# Side-chain changes in an antibody Fv designed against 8-oxo-dGTP diphosphatase

The target is 8-oxo-dGTP diphosphatase from Balneolales.

Target sequence (residues cited without a prefix): MKRLVDVYPYRREQDEVKFLVFKRAADVQYAHQWRMVGGKVNAQETYFEAALRELKEETGLSPDLFWTIPSVNQFYDFKSDSILQIPAFGAEVNKESPITLNHEHVTWKWISQEGIDTYIQWPEQKRLMNQLAHILTSKQILEEWIIEF

Starting Fv (heavy chain H: and light chain L:, each numbered sequentially): VH: EVQLQESGPSLVKPSQTLSLTCSVTGDDVSKFQWSWIRKFPGNKLEYMGYIDLDGDTDYHPSLKSRISITRDTSKNQYYLQLNSVTTEDTATYYCASRAQSVWGAGTTVTVSS VL: DIVLTQSPATLSVTPGDSVSLSCRASQSVSELLHWYQQKSHESPRLLIKYTKFSVSGIPSRFSGSGSGTDFTLSINSVETEDFGMYFCQQSSQQPRTFGGGTKLEIK

Predicted complex (target, then binder):
């Protein structure tokens, strides 16, 4: 069974959530698309360990607040004839933290919640980003969702 | 139960290197973030830095040129080195886990000739 | 660096009193504000994480509130074991910083 994670790096400016999104390189899957962080879970890893590793490998970042969004990215993948259920994680990072991209991404951008529809193409990713923003701006995060590492 | 214990000298001369060890029991040093924090005379606390799960470090900018945090996963220990100390480095030094909020008992280090 | 200003510096109370300790940040730290207790001859102990979540084993008389720049630690009905130093700490920006502390002492 293929195990994947999605990580949504963000920051907060007062009562607004800004997302960090990354433009894919020309020679990788989803080339030229703007996306969040994601990747495969290795053997001997839990989902959240993989999420932290993928965030660090792709961006150089370690989050100050790390939590599970209480929903999953779910879709049918016809190539594998399977329904994928991909855990989604919120990762609050500092605007001043240096970003070091790996080979998969060519640049990065901070976008507002209003910019989601302009940059993000996948409906489930849009839904999860909006849910993340809603939870934070309404101050509804539950302790059970916070991951301490 | 996770426990942390600092060890090292209680007296270091100016210009020397301060070296401290934190021994971790009850958890795996490779699985969590581990920090060094110090408390100056007068009750001021300073977050010195941490070592991440992958061995990378993040240091307080004012210490960056002379601090080193390392680990030895086979001994389940992590370490603080602070080069070129002065009397202003006199403090109680604590090791602490970020994820479990566990602190060692602290070790007082005096920098004096 | 984010400066955390704690007030009052010293708070003298009688056991049974209810008190509030203030922590003000020089800029917003969202909810990434934590409270520690340090009693005489002990290491710091985390009481409240992320503004309002009590750490397991902390008495229910301790609670936290606030957001952004203004935060409060409340102790309902102070007990003799509560006397000591209280520090706030932010983890929103590097470097992580602590407040100067509030000493809770017997009147």
């Amino acid at each position: 069974m293929k195990r994947l994670v999605d990580v949504y790096p963000y920051r907060r400016e007062q009562d607004e959530v800004k997302f960090l999104v990354f433009k894919r390189a020309a020679d990788v899957q989803y080339a030229h698309q703007w996306r969040m962080v994601g990747g495969k879970v290795n053997a001997q890893e839990t989902y959240f360990e993989a999420a932290l590793r993928e965030l660090k490998e792709e961006t150089g970042l370690s989050p100050d607040l790390f939590w599970t969004i209480p929903s999953v990215n779910q879709f049918y993948d016809f190539k594998s004839d399977s329904i994928l259920q991909i855990p989604a994680f919120g990762a609050e990072v500092n605007k001043e933290s240096p970003i070091t991209l790996n080979h998969e991404h060519v640049t990065w951008k901070w976008i507002s919640q209003e910019g989601i529809d302009t940059y993000i193409q996948w409906p489930e990713q849009k839904r999860l980003m909006n849910q993340l923003a809603h939870i934070l701006t309404s101050k509804q995060i539950l302790e059970e969702w916070i991951i301490e590492f | 139960e996770v426990q942390l214990q600092e060890s090292g000298p209680s007296l270091v001369k100016p210009s020397q290197t301060l070296s401290l060890t934190c021994s971790v029991t009850g958890d795996d040093v490779s699985k969590f973030q581990w920090s060094w924090i110090r408390k100056f005379p007068g009750n001021k606390l300073e977050y010195m830095g941490y070592i991440d799960l992958d061995g990378d470090t993040d240091y307080h900018p004012s210490l960056k040129s002379r601090i080193s945090i390392t680990r030895d996963t086979s001994k389940n220990q992590y370490y603080l080195q602070l080069n070129s100390v002065t009397t202003e480095d006199t403090a109680t030094y604590y090791c602490a886990s970020r994820a479990q909020s566990v602190w060692g008992a602290g070790t007082t280090v005096t920098v004096s000739s | 660096d984010i400066v955390l200003t704690q007030s009052p510096a010293t708070l003298s109370v009688t056991p049974g009193d209810s008190v509030s300790l203030s922590c003000r940040a020089s800029q917003s730290v969202s909810e990434l504000l934590h409270w520690y207790q340090q009693k005489s001859h002990e290491s710091p102990r985390l009481l409240i994480k992320y503004t309002k979540f009590s750490v397991s084993g902390i008495p229910s008389r301790f609670s936290g509130s606030g957001s952004g720049t203004d935060f409060t630690l409340s102790i309902n009905s102070v007990e003799t074991e509560d006397f000591g130093m209280y520090f706030c700490q932010q983890s929103s920006q590097q470097p992580r910083t602590f407040g100067g502390g509030t000493k809770l002492e017997i009147k």

All structures and outcomes here are computed rather than measured, and come from evaluating the interface of predicted complexes.

## Round 1. L:Y50E

L:Y50E is predicted to be strongly deleterious, and the starting design remains the running best. The tyrosine, in CDR-L2, rests against the target's L65 and I146. With glutamate, the Fv cannot be placed reliably on the target, so its contacts are unknown. Putting a charge in place of an aromatic ring beside two hydrophobic side chains is a likely cause.

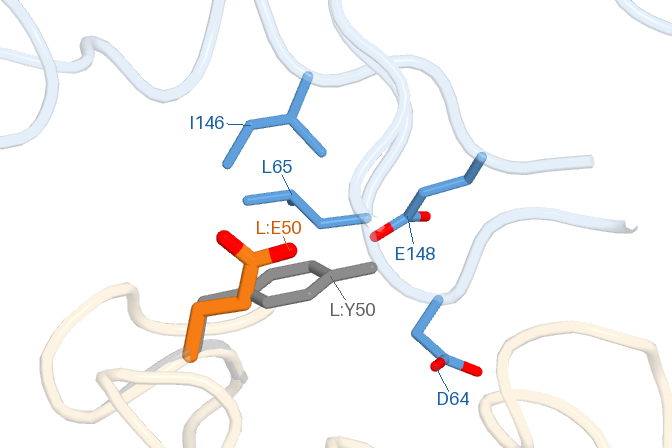
L:Y50E overlaid on the earlier pose near D64, L65, I146 and E148, with the old side chain gray, the new one orange and target residues blue. The close-ups each come from a single predicted structure, whose polar contacts are dashed; the discussion ignores those that don't recur across predictions.

## Round 2. H:L53F + H:D54T

H:L53F + H:D54T, in CDR-H2, outperforms the starting design in silico and becomes the running best. The leucine only grazes F149, whereas phenylalanine lies against R53. H:T54 stays in contact with K56 but gives up the aspartate's salt bridge, and H:D52 loses a hydrogen bond to S62. An aromatic ring pairs well with arginine and may outweigh these losses, although the two changes are not separated here.

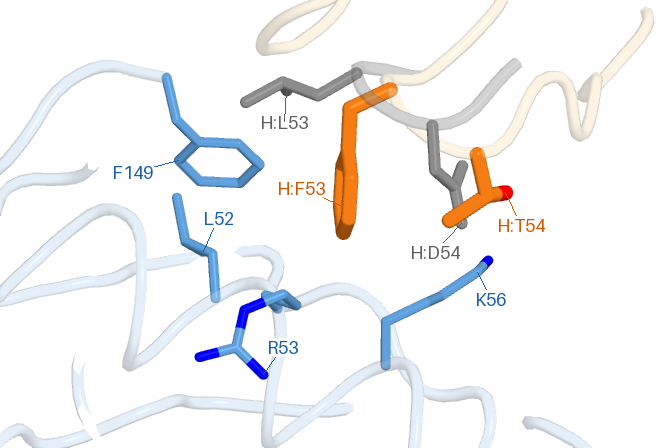
H:L53F + H:D54T with target residues L52, R53, K56 and F149.

## Round 3. H:R98E

H:R98E, in CDR-H3, is predicted to be neutral and is not kept. Arginine packs against F149, while glutamate makes only marginal contact with E148 and F149. Neighboring H:A99 shifts its packing from E148 to F149, adding a backbone hydrogen bond there, and L:Y50 gains a hydrogen bond to E148. These adjustments may offset the lost arginine contact.

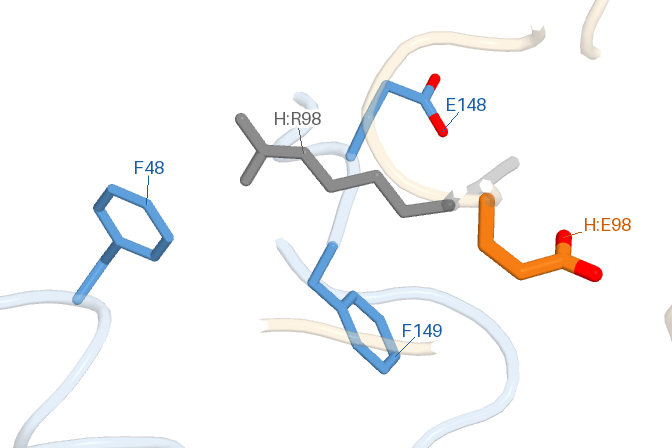
H:R98E with target residues F48, E148 and F149.

## Round 4. L:F53I

With L:F53I, predicted binding is essentially unchanged, and the running best stands. This CDR-L2 phenylalanine covers L142, E143 and I146, and isoleucine retains the latter two. Elsewhere, H:S101 and L:S30 gain hydrogen bonds to E148 and E92, respectively, and L:E31 packs against R12. An aliphatic side chain appears adequate here, perhaps helped by those additions.

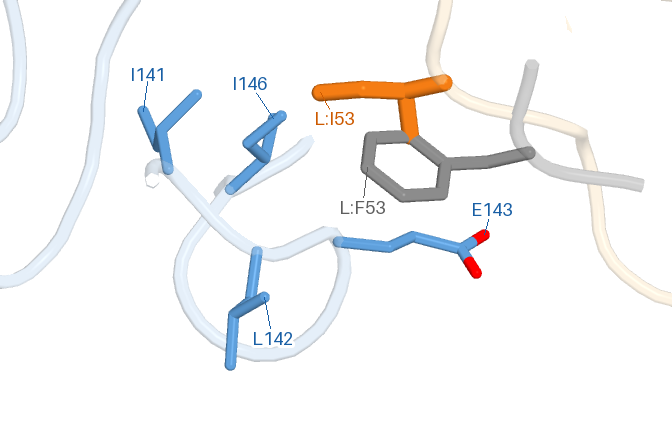
L:F53I with target residues I141, L142, E143 and I146.

## Round 5. H:T57A

H:T57A is computed to be favorable and joins the running best. Neither threonine nor alanine at this CDR-H2 position touches the target consistently, so the contacts do not explain the gain.

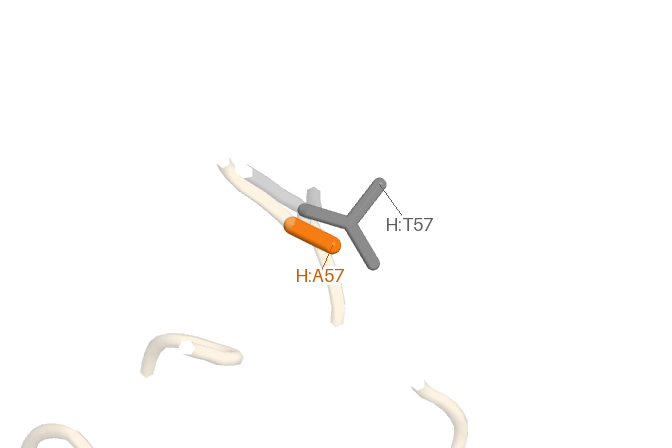
H:T57A, with no target residue near enough to be drawn.

## Round 6. H:F53I

H:F53I ranks lower than the running best and is discarded. Phenylalanine now contacts both L52 and R53, as does isoleucine, and in the variant H:K31 gains a hydrogen bond to the Q44 backbone. Since the partners of H:53 are the same, the difference may lie in fit: a flat ring could cover the arginine better than a branched aliphatic group.

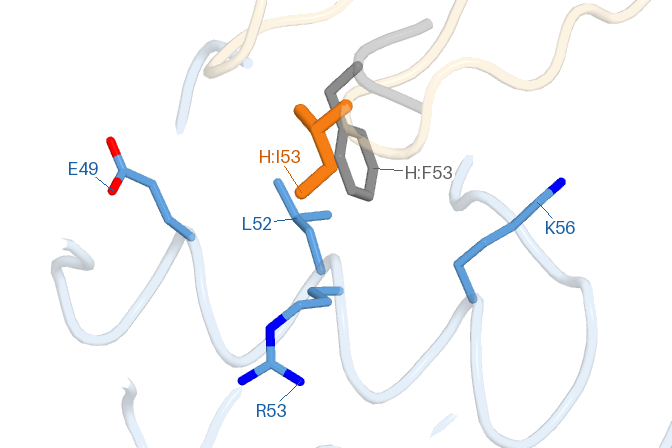
H:F53I with target residues E49, L52, R53 and K56.

## Round 7. H:F53T

Predicted binding is reduced by H:F53T, so phenylalanine stays. The small, polar threonine has no persistent contact with the target, leaving L52 and R53 without this partner. H:F32 also loses its contact with F48, while H:R98 gains a hydrogen bond to S62. Together with round 6, this suggests that the helix bearing L52 and R53 prefers a large aromatic neighbor.

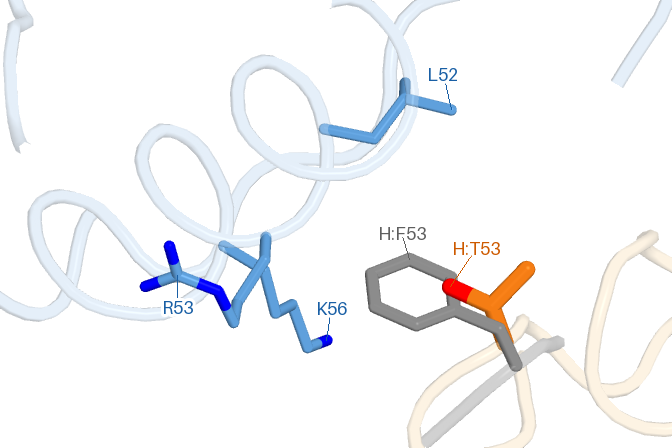
H:F53T with target residues L52, R53 and K56.

## Round 8. L:S30N

L:S30N, in CDR-L1, is predicted to be beneficial and is carried forward. Serine only brushes R12 and E92, whereas asparagine settles against R12. The longer amide probably supplies the reach for this contact without adding a charge near E92.

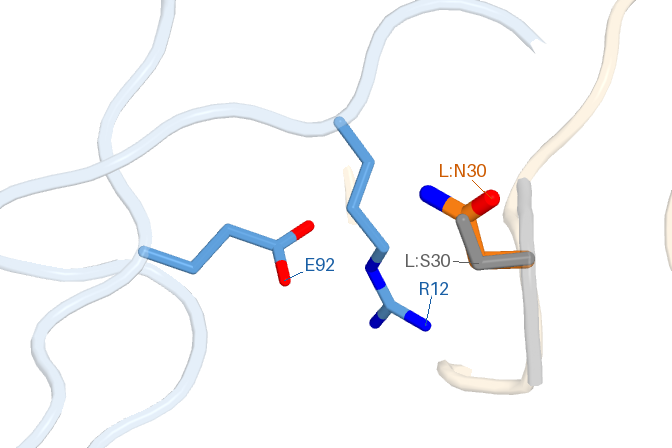
L:S30N with target residues R12 and E92.

## Round 9. L:N30D + L:L32H

L:N30D + L:L32H underperforms by a wide margin in silico, and neither CDR-L1 change is kept. Aspartate still contacts R12 but brings a negative charge close to E92. Histidine retains the leucine's contacts with D64 and L65, and also touches and hydrogen-bonds to E92. Elsewhere, H:F53 reaches K56 and L:Y50 hydrogen-bonds to the D64 backbone. Charge repulsion, a more polar group against L65, or both may outweigh these additions; the paired changes leave the cause unresolved.

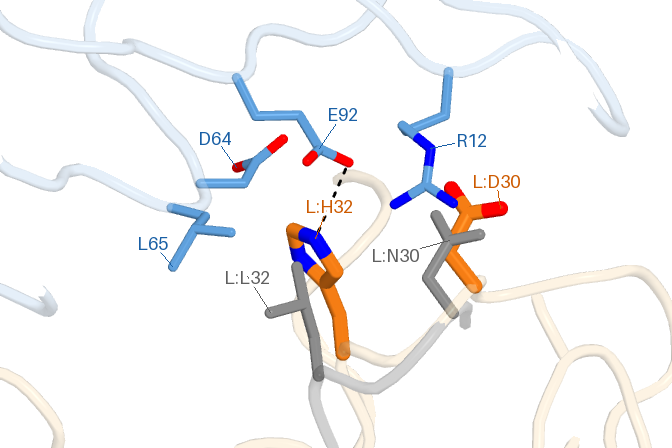
L:N30D + L:L32H with target residues R12, D64, L65 and E92.

## Round 10. L:N30W

L:N30W ranks about level with the running best, which keeps asparagine. Tryptophan preserves the R12 contact and extends to E13 and Q14. There seems to be room for bulk here, but covering more of this polar surface brings no evident advantage.

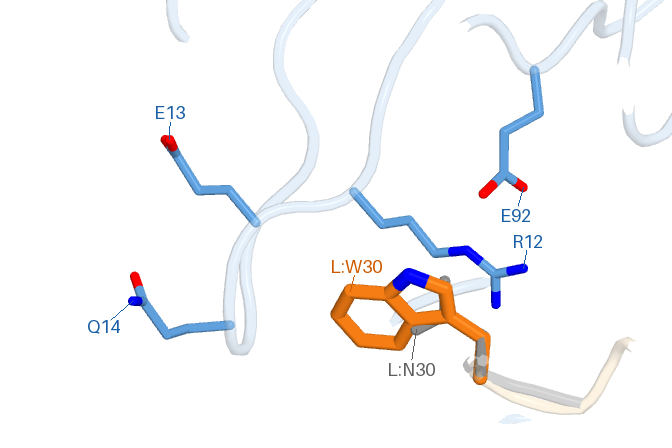
L:N30W with target residues R12, E13, Q14 and E92.

## Round 11. H:K31N + H:T54S

H:K31N + H:T54S is computed to be unfavorable and is dropped. The CDR-H1 lysine lies against E49 and forms a salt bridge with it, while asparagine has no stable target contact. At H:54, threonine and serine both only skim K56. H:Q33 loses its backbone hydrogen bond with F149, although H:F53 and H:D56 gain packing against K56. The missing salt bridge is a plausible cause, but neither change is tested alone.

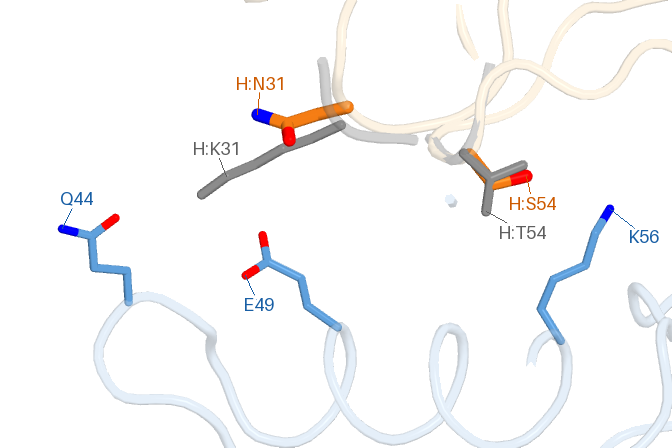
H:K31N + H:T54S with target residues Q44, E49 and K56.

## Round 12. L:F53N

L:F53N is predicted to be deleterious and is not adopted. Asparagine keeps the ring's contact with E143 but loses L142 and I146, and the salt bridge from framework residue L:K49 to E143 disappears. Since isoleucine retains I146 and is tolerated in round 4, the position appears to need hydrophobic character more than aromaticity.

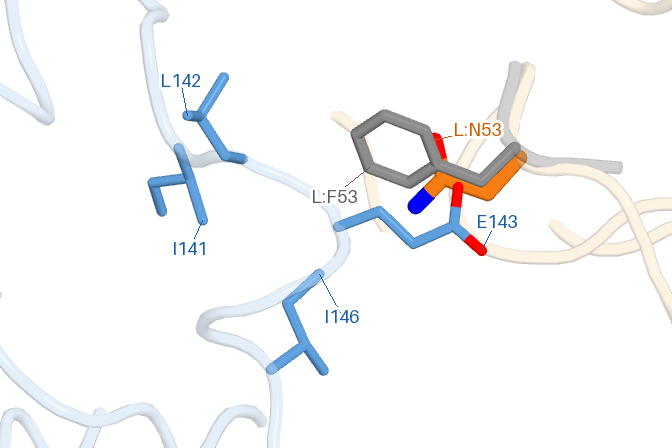
L:F53N with target residues I141, L142, E143 and I146.

## Round 13. L:S91Y

L:S91Y, in CDR-L3, ranks lower, so serine is retained. Despite its size, tyrosine makes only the same glancing contact with D64. Elsewhere, H:T54 gains packing against K56 and H:Q33 loses its backbone hydrogen bond with F149. The local contacts offer no clear explanation for the decline.

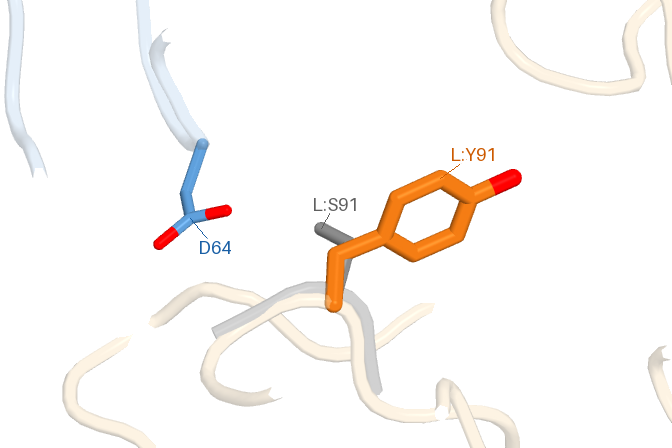
L:S91Y with target residue D64.

## Round 14. H:F32Y

H:F32Y leaves predicted binding about unchanged and is not carried forward. Both rings at this CDR-H1 position sit against F48 and F149. Tyrosine adds a hydrogen bond to E49, while the backbone bond between H:Q33 and F149 is lost. The gain and loss may cancel, with the aromatic packing preserved.

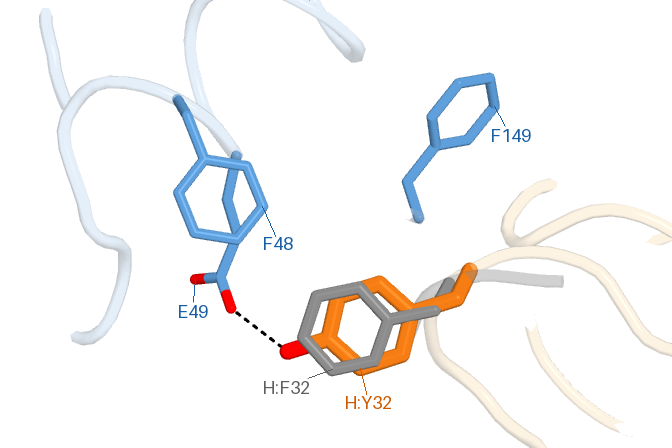
H:F32Y with target residues F48, E49 and F149.

## Round 15. H:F32W

H:F32W is predicted to be neutral, and the running best keeps phenylalanine. Tryptophan maintains contact with F48 and F149 and also reaches E49. However, H:K31 no longer packs against E49, and H:Q33 again loses its backbone bond to F149. All three aromatic residues seem to serve this pair of target phenylalanines comparably.

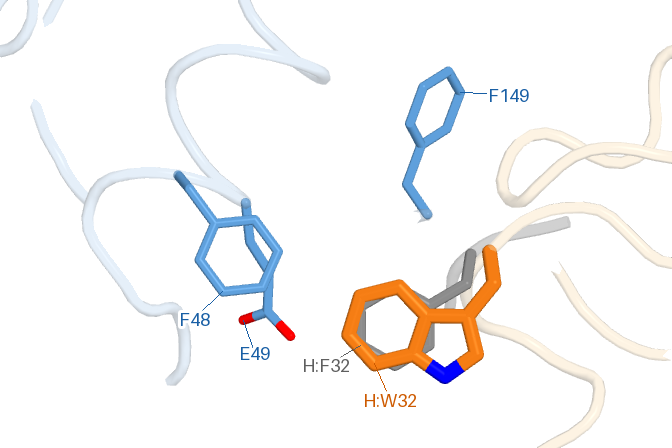
H:F32W with target residues F48, E49 and F149.

## Round 16. H:Y50R

H:Y50R, in CDR-H2, performs on a par with the running best in silico and is not kept. Tyrosine and arginine each scarcely reach S62, and the variant loses the packing of H:K31 against E49. So peripheral a role may explain why a new charge is tolerated.

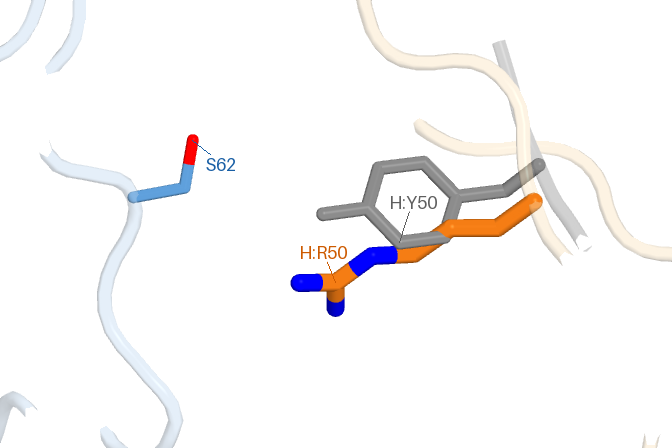
H:Y50R with target residue S62.

## Round 17. L:Y50V

Predicted binding is sharply reduced by L:Y50V, and tyrosine is retained. The ring spans L65 and I146, whereas valine reaches only I146; a new contact between H:F53 and K56 does not compensate. With glutamate also strongly unfavorable in round 1, the position probably needs both a nonpolar surface and enough size to bridge the two target residues.

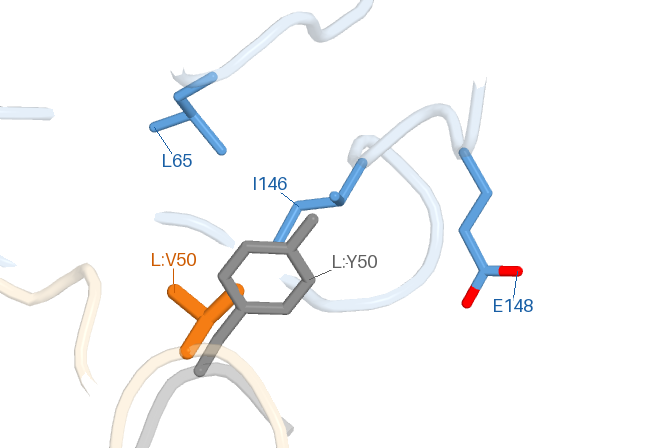
L:Y50V with target residues L65, I146 and E148.

## Final design

The overall best design carries H:L53F + H:D54T + H:T57A + L:S30N. It ranks far higher than the starting Fv, and its interface is predicted with confidence.

Final Fv: VH: EVQLQESGPSLVKPSQTLSLTCSVTGDDVSKFQWSWIRKFPGNKLEYMGYIDFTGDADYHPSLKSRISITRDTSKNQYYLQLNSVTTEDTATYYCASRAQSVWGAGTTVTVSS VL: DIVLTQSPATLSVTPGDSVSLSCRASQSVNELLHWYQQKSHESPRLLIKYTKFSVSGIPSRFSGSGSGTDFTLSINSVETEDFGMYFCQQSSQQPRTFGGGTKLEIK

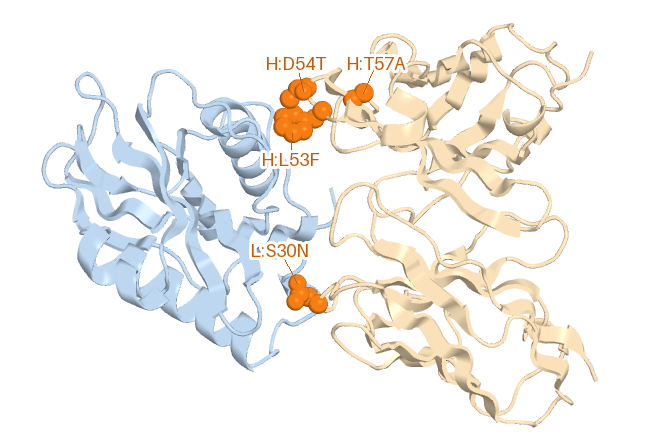
The final complex, with the target pale blue, the binder pale orange and side chains that differ from the start shown as orange spheres.

## What the target wants from a binder

The predictions favor a hydrophobic core of contacts. The clearest preference is for tyrosine at L:50, bridging L65 and I146, with L:L32 also lying against L65. L:53 is best kept hydrophobic, as phenylalanine or isoleucine, against I146. In the heavy chain, phenylalanine is preferred at H:53 against L52 and R53, and any of the three aromatics tried at H:32 suits F48 and F149. H:Q33, H:R98 and H:A99 engage the target's terminal E148 and F149, although the positive charge at H:98 appears dispensable.

Complementary charges accompany this packing in the model: H:K31 pairs with E49, H:D52 and H:D56 with K56, L:E31 with R12, and L:K49 with E143 and E148. None of these residues is changed on its own, so their individual contributions are uncertain. The predictions also favor an uncharged residue at L:30 long enough to reach R12, and alanine over threonine at H:57, for reasons the contacts do not reveal.

The predictions disfavor a short or acidic residue at L:50, a small polar one at L:53, isoleucine or threonine at H:53, and tyrosine at L:91. L:N30D + L:L32H and H:K31N + H:T54S are disfavored as pairs. Added contacts alone are a poor guide, since several variants gain hydrogen bonds or packing without any improvement in predicted binding.